# Substitutions in a minibinder against a nuclear transport factor 2 family protein

The target was a nuclear transport factor 2 family protein from Sphingobacteriaceae.

Target sequence: MDAAVTTYIDALNYGKIKGLSAVLDQDLKFTVSQGQTILNYNKTQMIESLKAQENIVQNCKTDYTMIESNPGQAIAKVTMKYDGFSKVNFVTLSNTSKGWKITNISSSYN

Starting binder sequence: SALAFYAEYFLILKYMVKQFLNNIEIREDNIDNVIKLDKEFVEALKEIKKKSDKKEEIQKLIDKLKKKIKELKKKQ

In silico complex, binder last:
């Protein structure tokens, strides 16, 4: 499960899109939630958005913690710290027959 | 009220533009992608501007992004 989270972080921070699809569940729901606004994307839309940022390197400090974990499910809180604001991602993972997959991502700015 | 919805979308884009303008590393191997992404932000902001009461603030961001495109093309 750490490998799936790290693959996602590398896509965000370094624009490393190769291998990202393999750690995302086919029915992934990606949500940007800000104030009273919710934007929803599916797996294809998320990957297309990140491809637009391929090889674009973020100058931020990124960490994550596992805030819930059991043999079948986990939730990671990924924090990307920029100058004057942060981006927070809650990443839900499930242990499937094909390994650990990201099933949900909820993203917001602070 | 009804305009709060557009203000929330602009707030999301405003953060994304700040992230892009101030917090990326520009390299020879990514500068074409940076220019392309800059243009995509300009187009997204133009679409929100059509529906927003914050047109002047949105135009200021568009102008900053266009200035960045010009500067980046000089580095190519």
């Amino acid at each position: 499960m750490d490998a799936a989270v790290t693959t996602y972080i590398d896509a965000l921070n370094y624009g490393k899109i190769k291998g990202l699809s393999a750690v995302l569940d086919q029915d992934l729901k990606f949500t940007v939630s800000q104030g009273q606004t919710i934007l929803n994307y599916n797996k294809t839309q998320m990957i297309e958005s990140l491809k637009a940022q391929e090889n674009i390197v973020q100058n931020c400090k990124t960490d994550y913690t596992m805030i819930e974990s059991n043999p079948g499910q986990a939730i990671a809180k990924v924090t990307m710290k920029y100058d004057g604001f942060s981006k927070v991602n809650f990443v839900t993972l499930s242990n499937t027959s094909k390994g650990w997959k990201i099933t949900n991502i909820s993203s917001s700015y602070n | 009220s009804a305009l709060a919805f557009y203000a929330e979308y602009f707030l999301i884009l405003k953060y994304m533009v700040k992230q892009f303008l101030n917090n990326i590393e520009i390299r020879e191997d990514n500068i074409d992608n940076v220019i392309k992404l800059d243009k995509e932000f300009v187009e997204a902001l133009k679409e929100i501007k059509k529906k927003s009461d914050k047109k002047e603030e949105i135009q200021k961001l568009i102008d900053k992004l266009k200035k960045k495109i010009k500067e980046l093309k000089k580095k190519q």

All structures and binding outcomes here were computed by a model, not measured.

## Candidate 1: N22->D

The predicted verdict on N22->D was a gain. Neither side chain at this helix 2 position made steady contact with the target. Farther away, binder F5 gained a backbone hydrogen bond to target Y41, but the local contacts did not explain the improvement. This candidate became the running best.

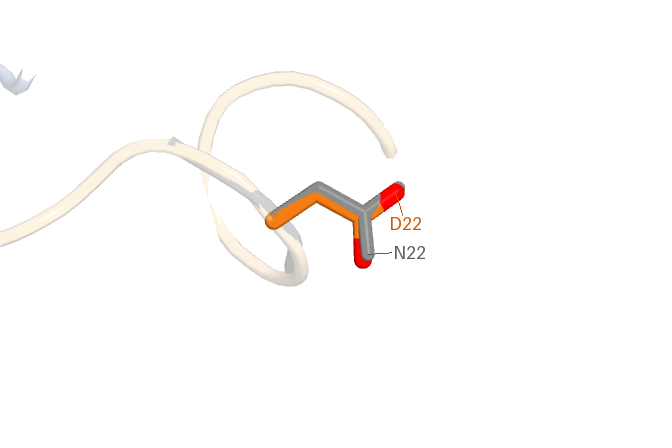
N22->D is shown with the old side chain gray and the new one orange; target residues, blue in close-ups, are too distant to appear here. These views use one predicted model apiece and draw its polar contacts as dashes; the text counts only contacts that most of the models share.

## Candidate 2: E25->W

E25->W greatly weakened predicted affinity. In the binder's loop, E25 had rested against target V57 and shared a backbone-to-backbone hydrogen bond with it. The variant could not be placed confidently on the target. Tryptophan has the same backbone groups, so its bulk or the lost charge may have disturbed the loop's shape. E25 was kept.

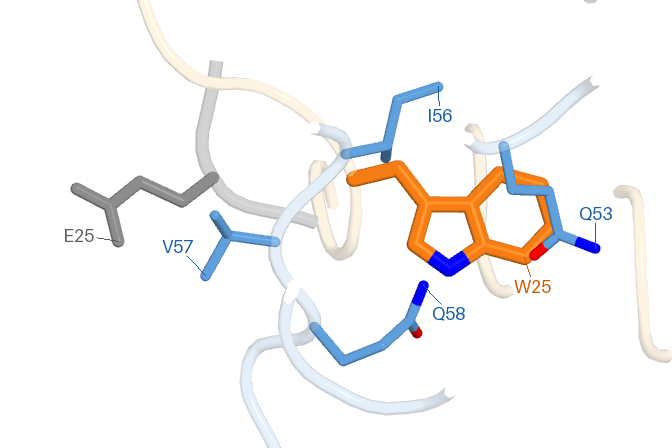
E25->W is laid onto the earlier pose, beside target Q53, I56, V57 and Q58.

## Candidate 3: I12->N/Y15->E

For the I12->N/Y15->E variant, binding was predicted to deteriorate. In helix 2, binder I12 had packed against target V32, Q34 and L39, whereas N12 met Q34 and Y109. Binder E15 still touched target F85 and Y109, but offered those rings a carboxylate in place of an aromatic partner. The pose shifted, and binder F5, Y6 and Y9 lost contacts. Reduced nonpolar packing at either site could have been responsible, and both substitutions were dropped.

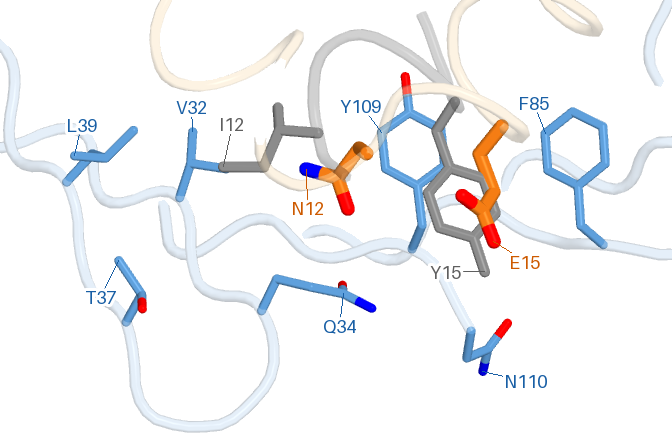
I12->N/Y15->E is shown among target residues including V32, Q34, F85 and Y109.

## Candidate 4: I12->E

The computed verdict on I12->E was neutral. Glutamate kept the contact with target V32 and exchanged Q34 and L39 for Y109. Binder Y6 left target Y41, while binder Y9 and F20 gained contacts with target Q34 and Q53, respectively, perhaps in compensation. Position 12 thus tolerated a charge, but the running best stayed unchanged.

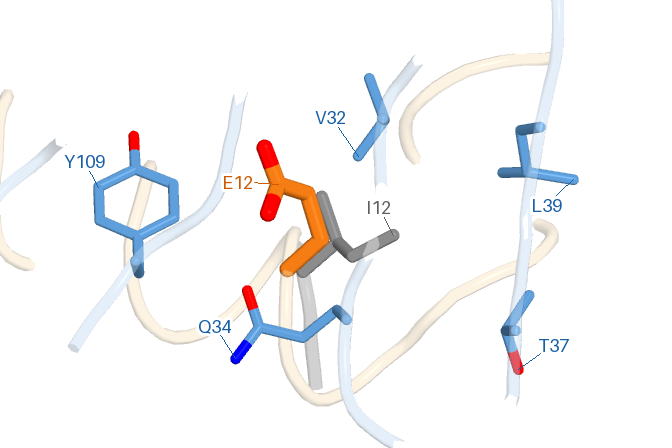
I12->E is shown with target V32, Q34, T37, L39 and Y109.

## Candidate 5: I12->Y/L37->W

I12->Y/L37->W improved predicted affinity. Binder Y12 retained target V32 and Q34, traded L39 for Y109, and hydrogen-bonded to S107. In helix 3, binder L37 had touched only target I56, whereas the broader tryptophan also covered A52 and Q53. Binder F20 gained packing against target Q53 and I56, and binder R27 against target V57.

Both larger rings plausibly filled space along the target surface, although this comparison could not separate their contributions. The pair joined D22 in the running best.

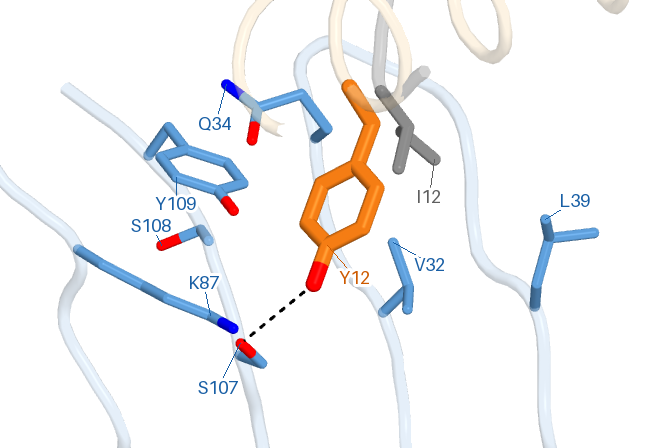
I12->Y is shown with target residues including V32, Q34, S107 and Y109.

## Candidate 6: Y9->N

For the Y9->N variant, binding was expected to improve. In the loop between the binder's first two helices, Y9 had leaned on target L39. Asparagine instead packed against target T37 and hydrogen-bonded to the backbone of Q34 and T37. Its short amide, able to donate and accept hydrogen bonds, probably suited the exposed backbone of these strands. Binder E8 took up the contact with target L39, and N9 was carried forward.

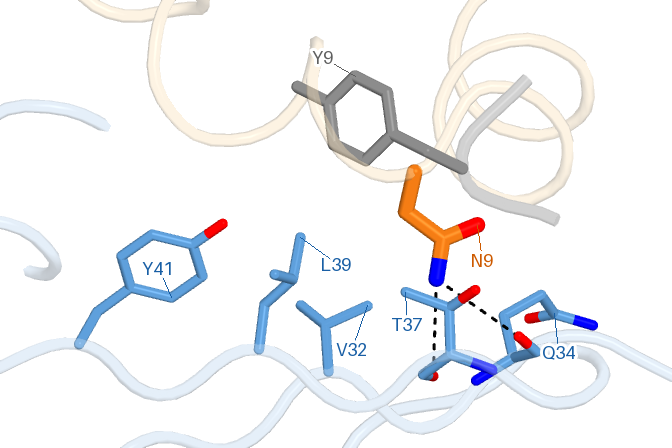
Y9->N is shown beside target V32, Q34, T37, L39 and Y41.

## Candidate 7: E8->K

E8->K was judged neutral in the prediction. Both side chains at this helix 1 position lay against target L39. That contact probably used their methylene groups, which would explain why reversing the charge mattered little. The running best kept E8.

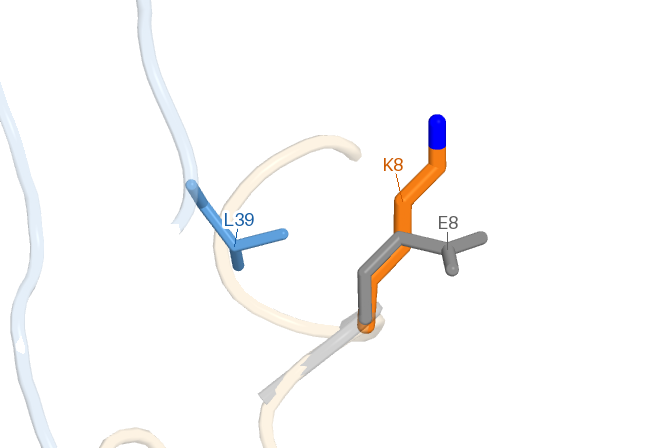
E8->K is shown next to target L39.

## Candidate 8: I24->M

I24->M sharply lowered modelled affinity. Binder I24, in the loop after helix 2, had packed against target I56, and the variant had no reliable pose. Methionine is also hydrophobic, but it is longer, unbranched and more flexible, so the site appeared to depend on isoleucine's shape. The substitution was discarded.

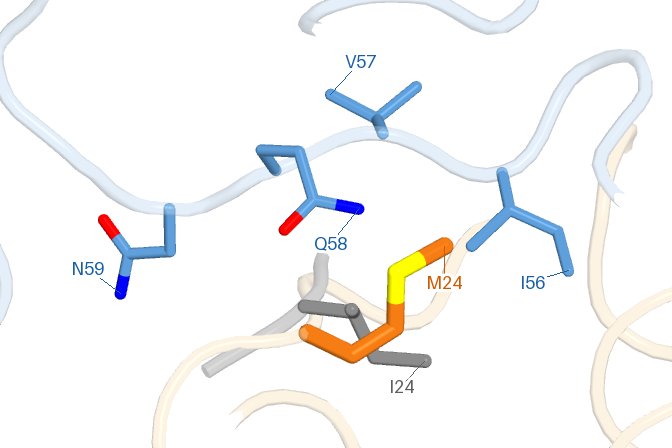
I24->M is overlaid on the earlier pose, near target I56, V57, Q58 and N59.

## Candidate 9: Y12->S/I24->D

For the Y12->S/I24->D variant, predicted binding deteriorated severely, and no dependable complex emerged. Serine was probably too small to replace binder Y12 across target V32, Q34 and S107 to Y109. Aspartate put a charge where binder I24 had met the nonpolar target I56. Either change could have been costly, and neither was kept.

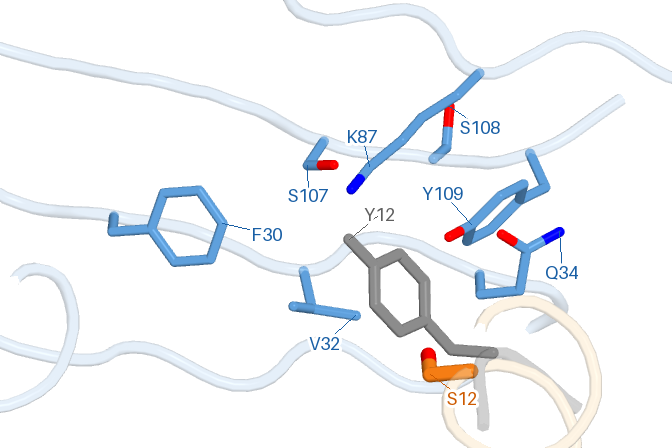
Y12->S is laid onto the earlier pose, with target residues including V32, Q34, S107 and Y109.

## Candidate 10: F5->E

The predicted verdict on F5->E was neutral. In helix 1, binder F5 had packed against target Y41, Q45 and S49 and made a backbone hydrogen bond to Y41. Glutamate only grazed target L39, and binder Y12 lost its hydrogen bond to target S107. Binder D29 gained a backbone hydrogen bond to target N55. The ring seemed dispensable despite its contacts, though F5 stayed in the running best.

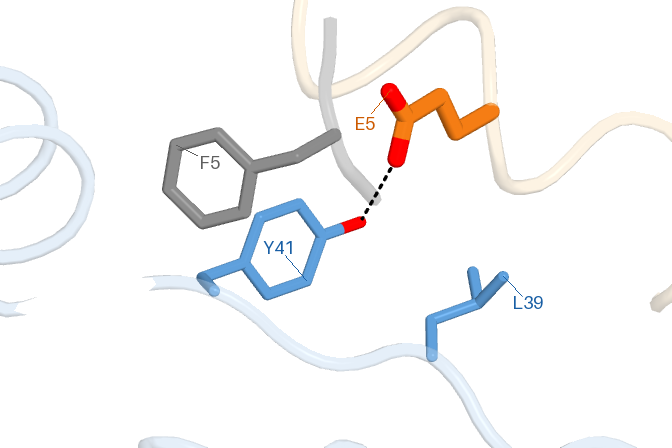
F5->E is shown near target L39 and Y41, with the old binder laid onto the new pose.

## Candidate 11: E8->Q/E40->D

E8->Q/E40->D greatly reduced computed affinity and left the binder's placement uncertain. Binder E8 had touched target L39, while E40, in helix 3, had no stable target contact. The earlier tolerance of lysine at position 8 cast suspicion on D40, since aspartate favors helices less than glutamate does. However, neither substitution was tested alone, and the contacts did not explain the loss. Both were dropped.

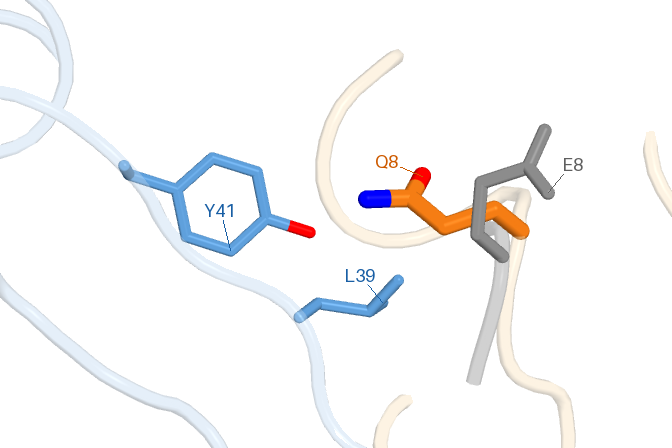
E8->Q is overlaid on the earlier pose, beside target L39 and Y41.

## Candidate 12: Y12->M/Y15->W

For the Y12->M/Y15->W variant, binding was expected to weaken. Binder M12 kept target V32 and Q34 but lost S107, S108 and Y109, including the hydrogen bond. Binder W15 retained target F85 and Y109 and added Q34 and N110, while binder N9 lost its bond to the backbone of target Q34. The added contacts apparently did not make up for those lost, and both tyrosines were retained.

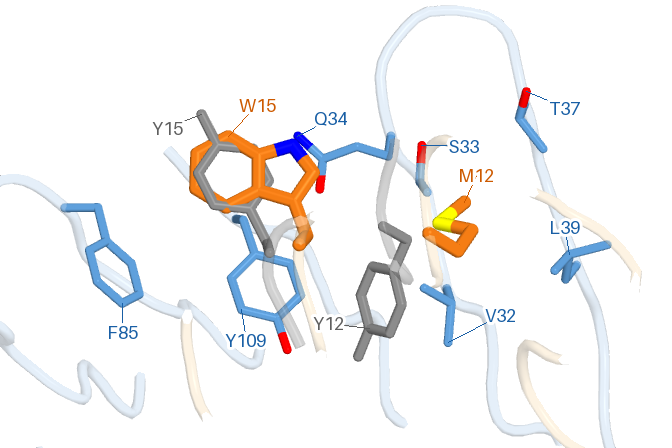
Y12->M/Y15->W is shown among target residues including V32, Q34, F85 and Y109.

## Candidate 13: D29->S

The modelled verdict on D29->S was a large loss. Binder D29, a loop residue, had only brushed target N55, yet the variant yielded no trustworthy pose. So faint a contact did not account for the result, although aspartate might have helped hold the loop in shape. D29 remained.

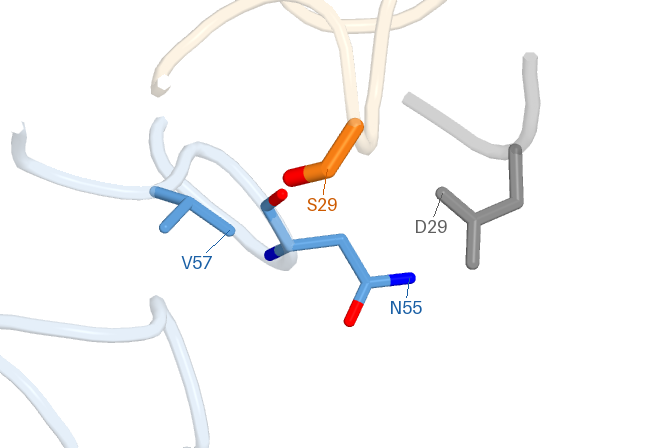
D29->S is laid onto the earlier pose, near target N55 and V57.

## Candidate 14: Q19->R

Q19->R strongly weakened predicted affinity. From helix 2, binder Q19 had hydrogen-bonded to target Q58, Y82 and Y109. Arginine bonded to target Q53, Q58 and Y109, but lost the bond to Y82 and brought its positive charge close to target K87. Repulsion and a poorer fit probably outweighed the new bond, so the site seemed to favor a neutral amide. Q19 was kept.

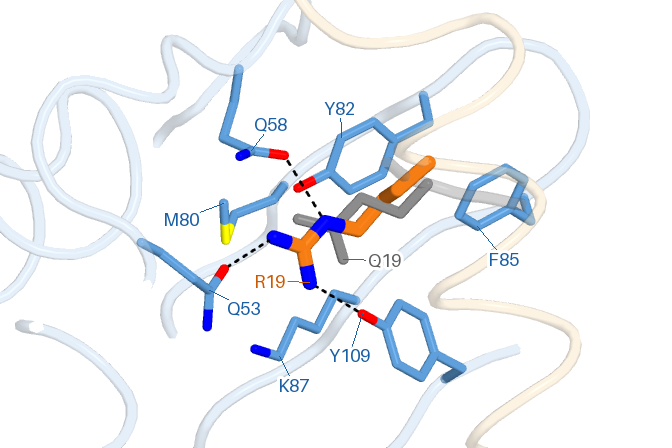
Q19->R is shown with target residues including Q53, Q58, Y82, K87 and Y109.

## Candidate 15: F5->P/L11->I

For the F5->P/L11->I variant, predicted binding persisted about unchanged. Binder P5 kept the packing and backbone hydrogen bond with target Y41 but no longer reached Q45 or S49. In helix 2, binder I11 touched target Q34 as leucine had. Proline may have been tolerated because it lay near the start of helix 1. Neither substitution was adopted.

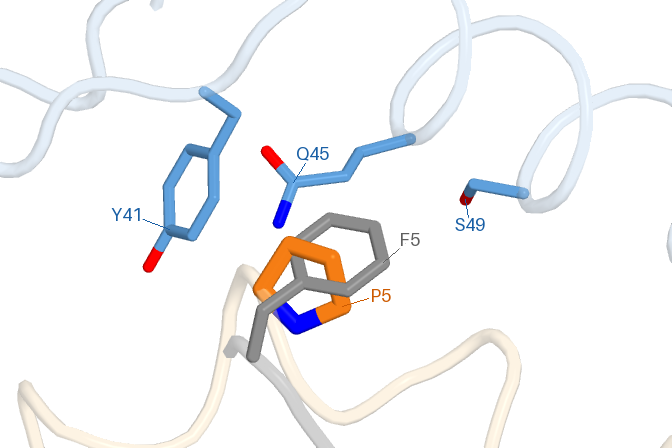
F5->P is shown beside target Y41, Q45 and S49.

## Candidate 16: F5->P/Y6->A

F5->P/Y6->A also came out neutral in the prediction. Binder P5 kept only its packing against target Y41. Its helix 1 neighbor Y6 had touched target V32 and hydrogen-bonded to S49, whereas alanine scarcely reached target L39 and Y41. Binder N9 made additional contacts with target Q34 and T37, possibly offsetting these losses. The running best was unchanged.

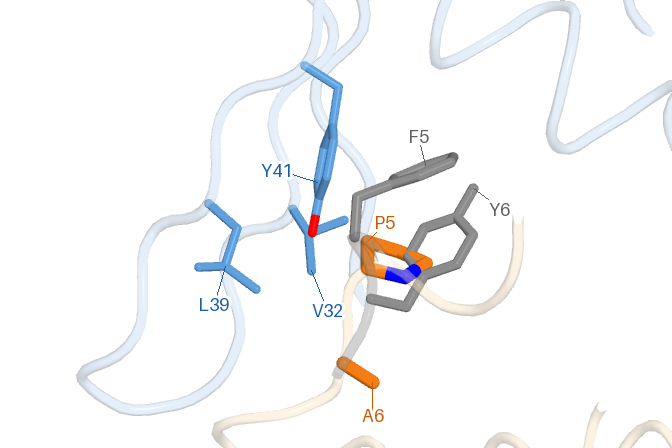
F5->P/Y6->A is shown with target V32, L39 and Y41, with the old binder laid onto the new pose.

## Candidate 17: W37->L

W37->L greatly weakened modelled affinity. Binder W37 had covered target A52, Q53 and I56, but leucine reached only Q53. Binder Y6, Q19 and F20 also lost packing contacts. This reversal isolated one substitution from candidate 5 and suggested that the broad indole ring mattered even with Y12 present. W37 was retained.

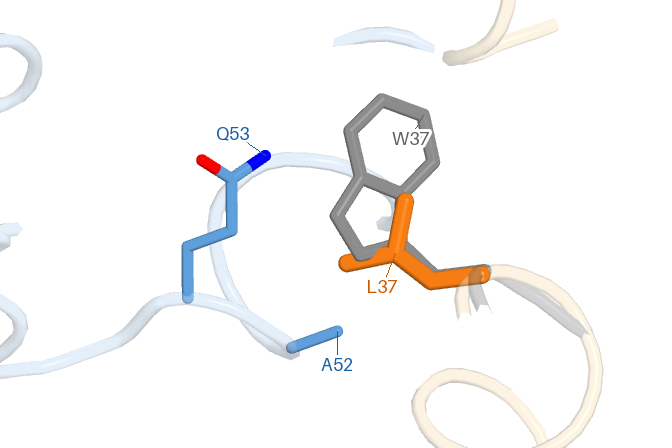
W37->L is shown near target A52 and Q53, with the old binder laid onto the new pose.

## Candidate 18: A2->V

For the A2->V variant, binding was predicted to stay about the same. Near the binder's N terminus, A2 had lightly touched target E48, S49 and A52. Valine gained a backbone hydrogen bond to target S49, but binder F5 lost its own to target Y41. These and other exchanges seemed to cancel, and A2 stayed.

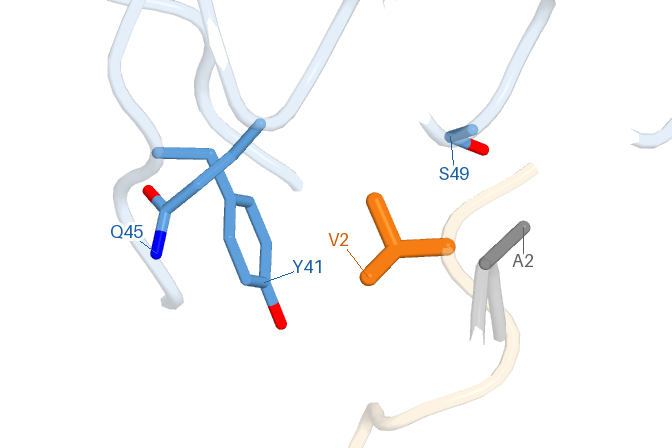
A2->V is shown with target Y41, Q45 and S49, with the old binder laid onto the new pose.

## Candidate 19: E25->H

The computed verdict on E25->H was a large loss, with no convincing bound arrangement. Binder E25 had paired its backbone with that of target V57. Like tryptophan, histidine replaced a flexible acidic side chain with a ring and may have unsettled the loop, although the contacts could not distinguish shape from charge. E25 was kept.

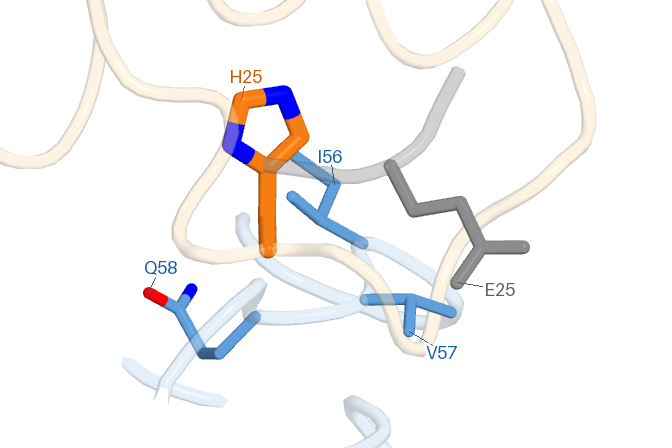
E25->H is overlaid on the earlier pose, beside target I56, V57 and Q58.

## The final design

Candidate 6 was the overall best. It carried Y9->N/I12->Y/N22->D/L37->W, had a confidently modelled interface, and was predicted to bind far better than the starting design.

Final binder sequence: SALAFYAENFLYLKYMVKQFLDNIEIREDNIDNVIKWDKEFVEALKEIKKKSDKKEEIQKLIDKLKKKIKELKKKQ

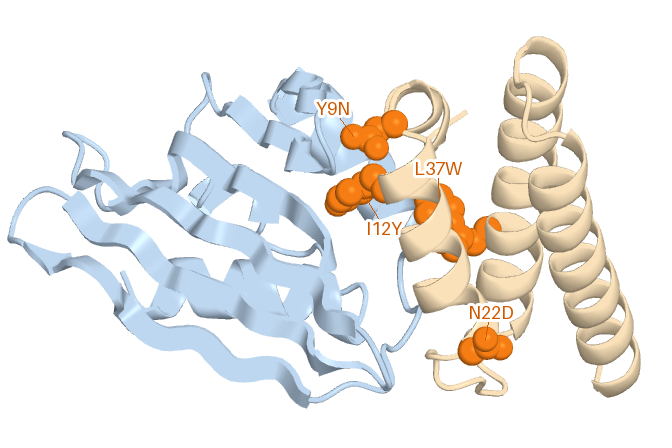
The final complex is shown with the target pale blue, the binder pale orange, and side chains that differ from the start as orange spheres.

## What this target wanted from a binder

The predictions favored tryptophan at binder position 37, spread over target A52, Q53 and I56, and neutral glutamine at 19, bonded to target Q58, Y82 and Y109. They also favored a short amide at binder position 9, facing the backbone of target Q34 and T37. Binder tyrosines 12 and 15 suited the surface around target V32, F85 and Y109, although neither one's contribution was isolated. Aspartate at binder position 22 helped without steady contact.

The binder loop running along target N55 to N59 was especially sensitive: every candidate that altered its branched I24 or its acidic E25 or D29 was predicted to bind far worse. The predictions also argued against shrinking binder W37 or placing arginine at 19, near target K87. Binder positions 2, 5, 6, 8 and 11 each tolerated at least one substitution, but none offered a predicted gain.